# Varying a minibinder against FliJ

Our target is the flagellar export protein FliJ from Chromobacterium.

Target sequence: MSVENRLKNLSCLKAIQRVRVEKLEKDLALLNQQRDAYLKNIQSLQHMFDSMRVSGASCALEMNRADYRRQVLEMVKLHQWELSVHEAKMQAGREQLWQSALVQKKWEGAYEKVEKQYCHLQKVKEQKQQDELASQIFLRQPLIC

Starting binder: MKKEEKKKKLKEEAAFYKAPLKQLKKLYKEFKKNGSPQEYLDPLKKMYKKAKRKYKKAKKELE

Predicted starting complex, target first:
């Protein structure tokens, strides 16, 4: 009875914590997808910037090229700044996940300990019932004959 | 002489903008595919429109 109630309570706590860990994992996966988007955009902008590096001697085209390169560089700088803010957010999420995973491991350990106690008690109970049944059959045999 | 030099410069200007126009269109598609907010898409669109105007102007002056 008491062991059974403890298993029920630990099972609920384990389930609640598992849902919390799964939510944190899902949130972090989304943040990682957003991080990948920042990186891909930066890479594409940098490739474009590098492709404008070599220029002819034409003065008007050189000024247009410089203005164009400056605008691309400003977009790279904006993405890099926002990526750094995003990475700080991701680090906070990883810390939360680590702390929640420690709590999950704690509840899993507690559940396993009580589960072993329950299984032992059931084996003892079953052996006692088998012994009582055998005793009852033995006492009745002389009457049958 | 001067006419031929002006024509050569206009051809160089038009040719210069062909690659940037293609690149900006490709970047816009990539940013949109990556789920980039409008704040990132609008500068690309503005740069594309400016480059397209300069390209069309150079081609019109050529004939």
């Amino acid at each position: 009875m008491s062991v059974e109630n403890r298993l029920k309570n630990l099972s609920c706590l384990k389930a609640i914590q598992r849902v919390r860990v799964e939510k944190l994992e899902k949130d972090l996966a989304l943040l990682n997808q957003q991080r990948d988007a920042y990186l891909k955009n930066i890479q594409s902008l940098q490739h474009m910037f590098d492709s404008m590096r070599v220029s002819g001697a034409s003065c008007a085209l050189e000024m247009n090229r410089a203005d164009y390169r400056r605008q691309v560089l400003e977009m790279v700088k904006l993405h890099q700044w926002e990526l750094s803010v995003h990475e700080a957010k991701m680090q906070a999420g990883r810390e939360q996940l680590w702390q929640s995973a420690l709590v999950q491991k704690k509840w899993e350990g507690a559940y396993e300990k009580v589960e072993k106690q329950y299984c032992h008690l059931q084996k003892v109970k079953e052996q006692k019932q088998q012994d009582e049944l055998a005793s009852q059959i033995f006492l009745r045999q002389p009457l049958i004959c | 002489m001067k006419k031929e030099e002006k024509k050569k410069k206009l051809k160089e200007e038009a040719a210069f903008y062909k690659a940037p126009l293609k690149q900006l269109k490709k970047l816009y598609k990539e940013f949109k595919k990556n789920g980039s907010p409008q704040e990132y898409l609008d500068p690309l669109k503005k740069m594309y429109k400016k480059a397209k105007r300069k390209y069309k102007k150079a081609k019109k002056e050529l004939e």

Every structure and every change in binding that I describe is a computed prediction, and none has been measured.

## E13D/Y17K/L27F

We begin with the binder carrying E13D/Y17K/L27F, which is predicted to fall far short of the starting design, our reference. In that reference, all three positions lie on the binder's first helix. E13 rests against target L61, Y17 hydrogen-bonds to target N64, and L27 nestles among target S44, L45 and M48.

The variant has no reliable placement on FliJ. A shorter acid, a lost aromatic ring or a bulkier hydrophobe could each be responsible, and we cannot separate them. We keep the reference.

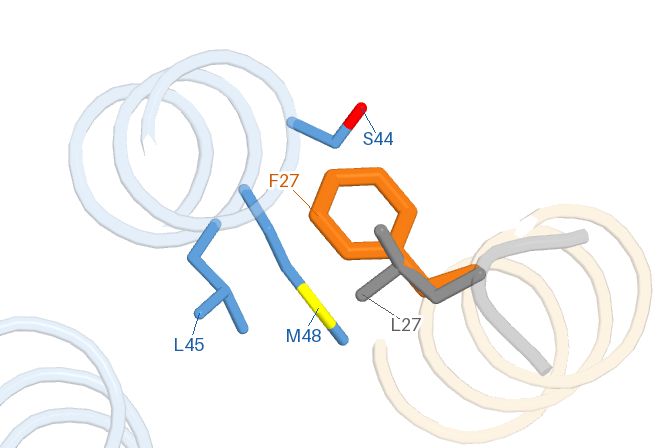
L27F beside target S44, L45 and M48, with the variant overlaid on the earlier pose, the old side chain in gray, the new one in orange and target residues in blue. Throughout, dashed lines are the polar contacts of just the one model drawn; the description keeps to bonds found in a majority of the models.

## M47G

Carrying M47G, the modelled complex appears far less stable than the reference. M47, on the binder's second helix, lies against target Y68 and Q71. With glycine there, no convincing bound arrangement emerges. Glycine removes the side chain and tends to loosen helices, so we may be losing both packing and structure. Methionine stays.

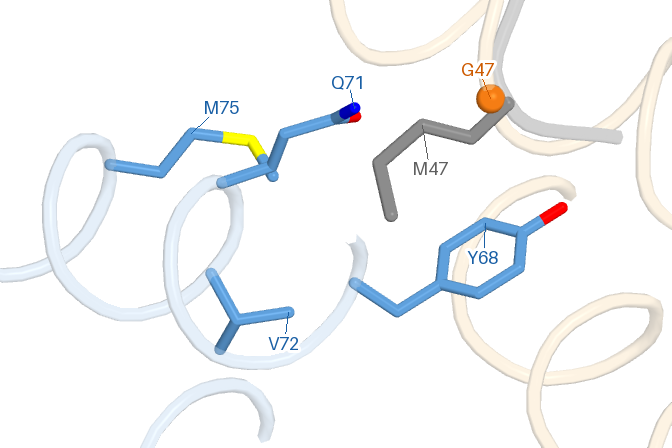
M47G with target Y68, Q71, V72 and M75.

## F16I

With F16I included, we expect the binder to underperform the reference by a wide margin. On the first helix, F16 leans on target L61 and R65, whereas the isoleucine variant finds no dependable position. Isoleucine is also hydrophobic, so I infer that the ring's reach and flat face matter here. We retain phenylalanine.

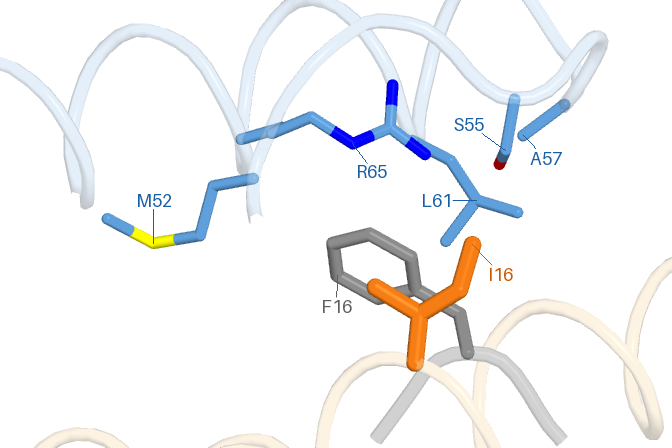
F16I with target M52, S55, A57, L61 and R65.

## L24S/E30Q/K50R

With L24S/E30Q/K50R in place, predicted binding is stronger than for the reference. Look at binder position 30, on the first helix. Glutamate hydrogen-bonds to target S44. Glutamine keeps that bond, adds one to target N41 and lies against target K40. Its amide can both donate and accept hydrogen bonds, which may suit this polar patch.

Meanwhile, S24 only grazes target M48, where leucine had packed. On the second helix, R50 brushes target N64 and Y68 and lacks the lysine's salt bridge to target D67. Binder P43 also gains contact with target M75. No single substitution can take the credit, and all three enter the new reference.

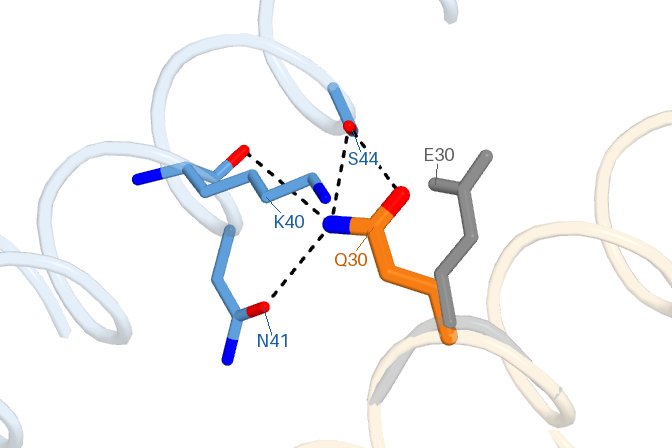
E30Q with target K40, N41 and S44.

## L44A

The L44A variant's predicted grip is far looser than the reference's. Binder L44, on the second helix, sits against target M75, which alanine scarcely reaches. Contacts shift elsewhere too: binder F16 gains target M52, but binder Y17 loses target Y68 and binder L27 loses target S44. The small side chain probably leaves a hydrophobic gap, so we keep leucine.

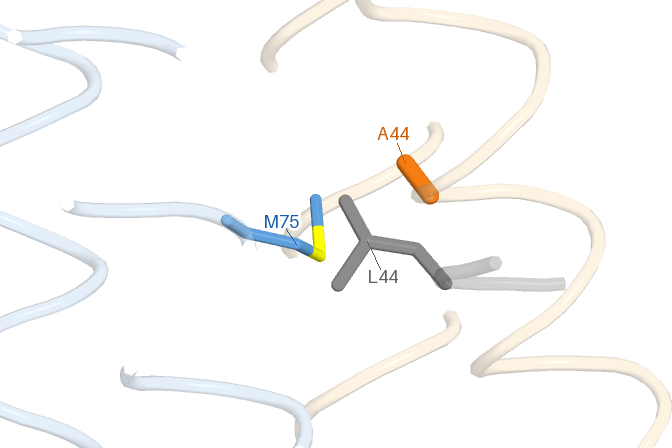
L44A with target M75.

## L44F

Applied to this binder, L44F is predicted to be highly detrimental. Where leucine meets target M75, we now offer a larger, rigid ring, and the variant cannot be placed with any certainty. The ring may be hard to accommodate in this particular design, but we have no contacts to test that idea. The reference stands.

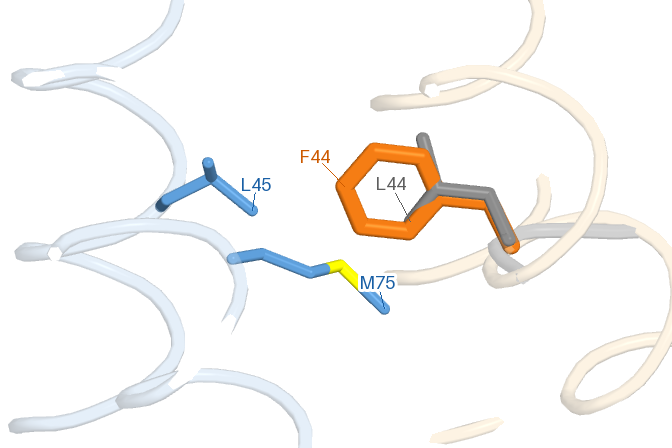
L44F near target L45 and M75, with the variant overlaid on the earlier pose.

## E12N/S24N/N34H

Here is the binder carrying E12N/S24N/N34H, which is predicted to perform far worse than the reference. Along the first helix, E12 and S24 only skim target L61 and M48, respectively. N34, at the helix's end, touches target A37 and hydrogen-bonds to target N41.

The variant yields no trustworthy complex. Histidine replaces the most engaged of these residues, making it a suspect, but the substitutions are not tested separately. We take none forward.

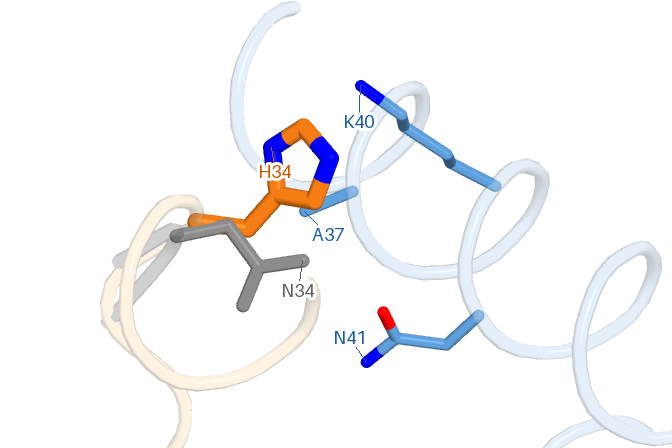
N34H near target A37, K40 and N41, with the variant overlaid on the earlier pose.

## N34Y

Carrying N34Y, the computed complex looks much less stable than the reference. The tyrosine lies against target Q34 and A37, but the asparagine's hydrogen bond to target N41 is gone. Binder Q30, Y40 and P43 also lose their packing against target K40, Y38 and M75, respectively. This suggests that a large ring here unsettles the surrounding interface. Asparagine stays.

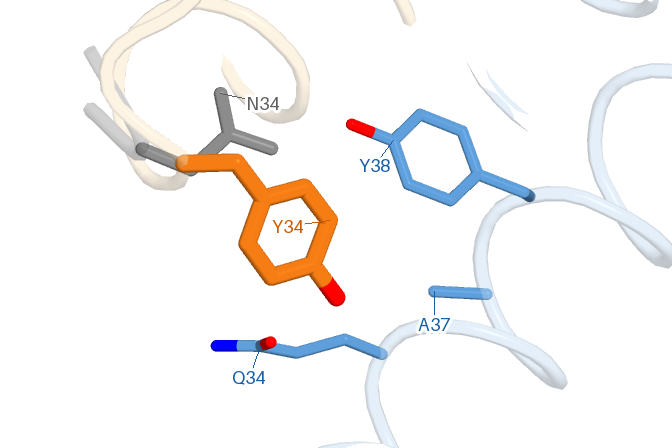
N34Y with target Q34, A37 and Y38, with the old binder overlaid on the new pose.

## L27V/F31Y/R50K

With L27V/F31Y/R50K included, the binder is expected to underperform the reference. The shorter V27 still meets target S44 and M48 but no longer reaches L45. One turn along the first helix, Y31 preserves the phenylalanine's contacts with target N41, L45 and H79, adding hydrogen bonds to H79 and the N41 backbone. K50 has no lasting partner, where arginine made light contact.

Elsewhere, binder Y17, Q23 and N34 lose some packing, while binder P20 gains target M52. Notice that added hydrogen bonds do not guarantee improvement; lost packing may outweigh them. We keep the reference.

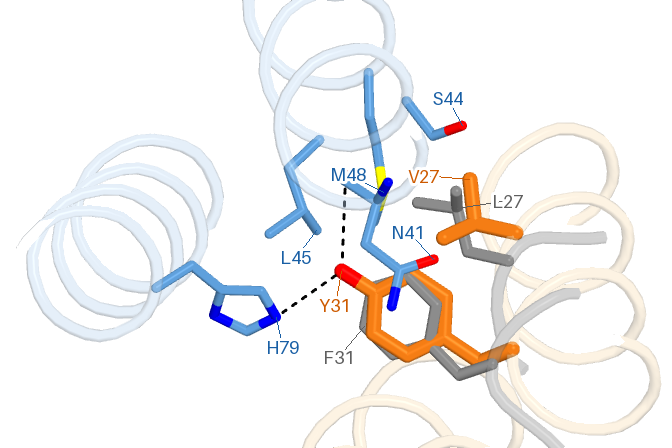
F31Y and L27V with target N41, S44, L45, M48 and H79.

## N34E

With N34E in place, modelled binding is far weaker than for the reference. We replace the compact amide facing target A37 and N41 with a longer, charged side chain, and no credible docking results. Together with the histidine and tyrosine variants, this suggests that binder position 34 favors something small and polar. We retain asparagine.

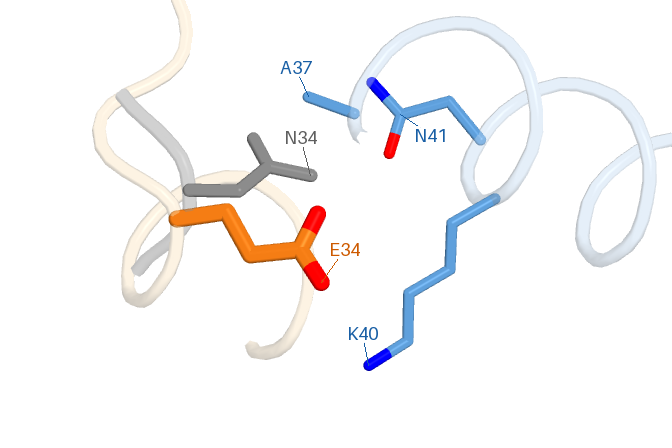
N34E near target A37, K40 and N41, with the variant overlaid on the earlier pose.

## Q23K

The Q23K variant's predicted hold on FliJ is looser than the reference's. On the first helix, Q23 hydrogen-bonds to target S51 and rests on target M48. Lysine keeps the bond but loses the packing, and a charge may be less welcome beside methionine. Glutamine stays.

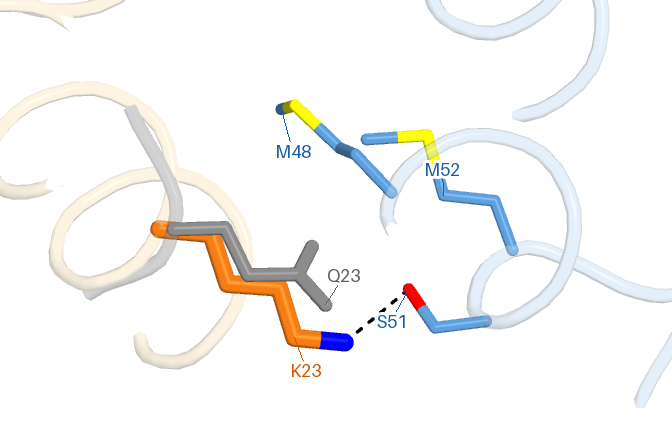
Q23K with target M48, S51 and M52.

## K54Q

Applied to this binder, K54Q is predicted to benefit binding. In the current reference, K54 on the second helix has no persistent target contact. Glutamine hydrogen-bonds to target Y68, plausibly making an idle position useful. Binder Y17 also gains target L61, although binder Q30 loses its contacts with target K40 and N41. This variant becomes the reference.

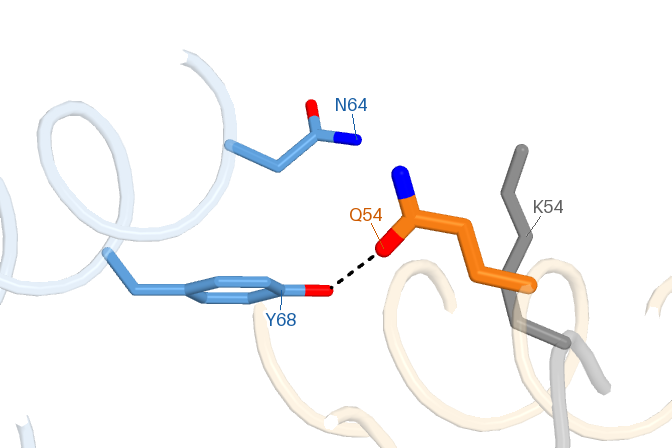
K54Q with target N64 and Y68.

## P20V/E39K/P43T

Now consider the binder carrying P20V/E39K/P43T, which is predicted to outperform the reference. On the second helix, E39 sits near target E82, like charge against like charge. Lysine turns that into a salt bridge.

Binder V20 and T43 preserve the prolines' contacts with target Y68 and M75, respectively, and restoring backbone hydrogen-bond donors may steady both helices. Binder Q30 regains target K40 and N41, while packing around binder F16, Y40 and M47 shifts. The charge reversal is an appealing explanation, but it is not isolated. All three substitutions go forward into the new reference.

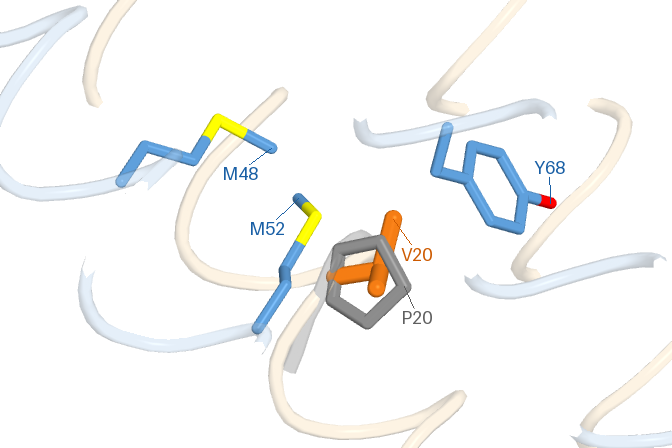
P20V with target M48, M52 and Y68.

## K9Q/N34S/L44F

Carrying K9Q/N34S/L44F, the modelled complex appears about as stable as the reference. Early in the first helix, K9 grazes target A57, whereas Q9 hydrogen-bonds to that loop residue's backbone. S34 gives up target A37 but keeps the bond to target N41, consistent with a preference for small polar residues.

F44 reaches target L45 as well as M75. Binder K39 gains target L78 and binder Y40 bonds to target H79, but binder M47 loses target Q71. With no net gain, the reference stands.

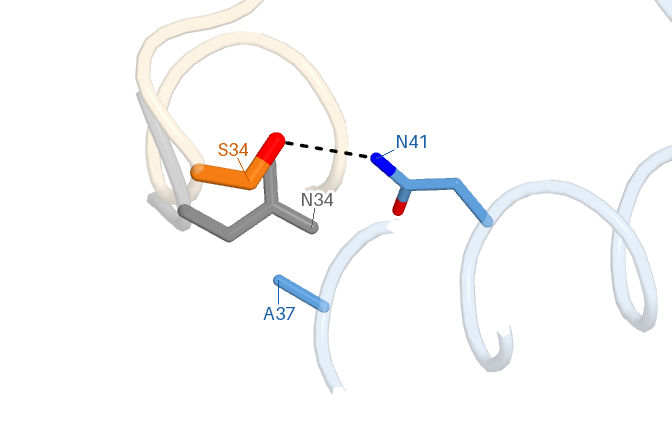
N34S with target A37 and N41.

## L44F

With only L44F included, we expect the binder to track the reference closely. The ring again adds target L45 to the leucine's contact with target M75. Binder Y40 gains a hydrogen bond to target H79, while binder F31 loses H79 and binder M47 loses target Q71.

Remember that this substitution was very costly earlier. The intervening changes, perhaps the nearby P43T, seem to make it tolerable, though the contacts do not show how. We keep leucine.

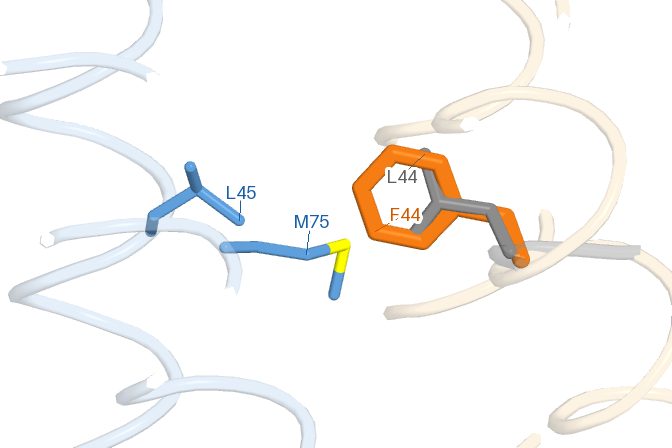
L44F with target L45 and M75.

## K9Q/K33G/L44F

With K9Q/K33G/L44F in place, predicted binding is about the same as for the reference. Q9 now rests against target S58, rather than skimming A57 as lysine does. Binder position 33, near the first helix's end, has no steady target contact as either lysine or glycine. F44 again meets target L45 and M75, with similar gains and losses around it. These trades appear to cancel, and we adopt none of the substitutions.

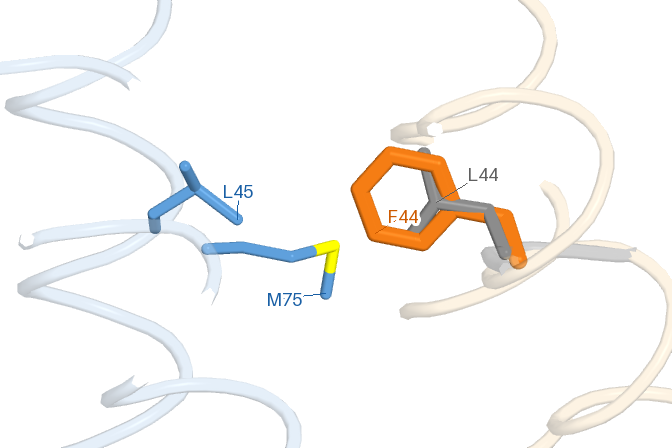
L44F with target L45 and M75.

## What FliJ wants from a binder

The best design carries P20V/L24S/E30Q/E39K/P43T/K50R/K54Q. It is predicted to bind far better than the starting design, with a confidently modelled interface.

Final binder: MKKEEKKKKLKEEAAFYKAVLKQSKKLYKQFKKNGSPQKYLDTLKKMYKRAKRQYKKAKKELE

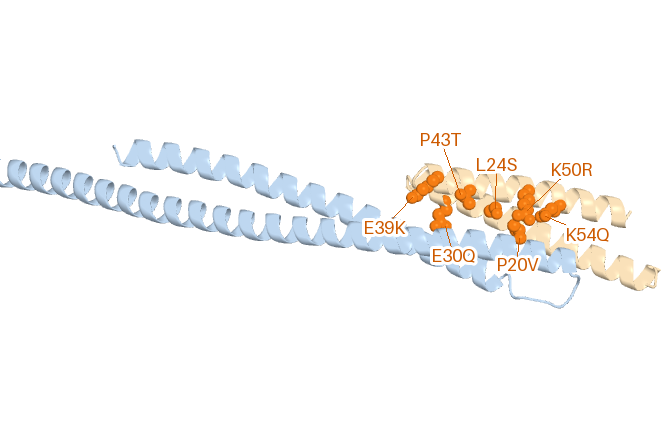
The whole final complex, with the target in pale blue, the binder in pale orange and side chains that differ from the start as orange spheres.

The predictions favor substantial hydrophobic side chains at the center. Binder F16 covers target M52, L61, R65 and Y68, while binder L27 and F31 share target L45. Binder Y40, L44 and M47 run along the target helix from Y68 to E82. Position 44 accepts leucine or, depending on the background, phenylalanine.

Around that core, they favor neutral polar groups: binder Q23 at target S51, Q30 at target N41 and S44, a small residue such as N34 at target N41, and Q54 at target Y68. Positive charges face the target's acids, with binder K39 pairing with E82 and, in the final model, binder R50 with D67. The favored design also replaces the helical prolines at 20 and 43, though neither change is tested alone.

Finally, the predictions argue against isoleucine at binder position 16, lysine at 23, bulky or acidic residues at 34, and stripping back the side chains at 44 or 47.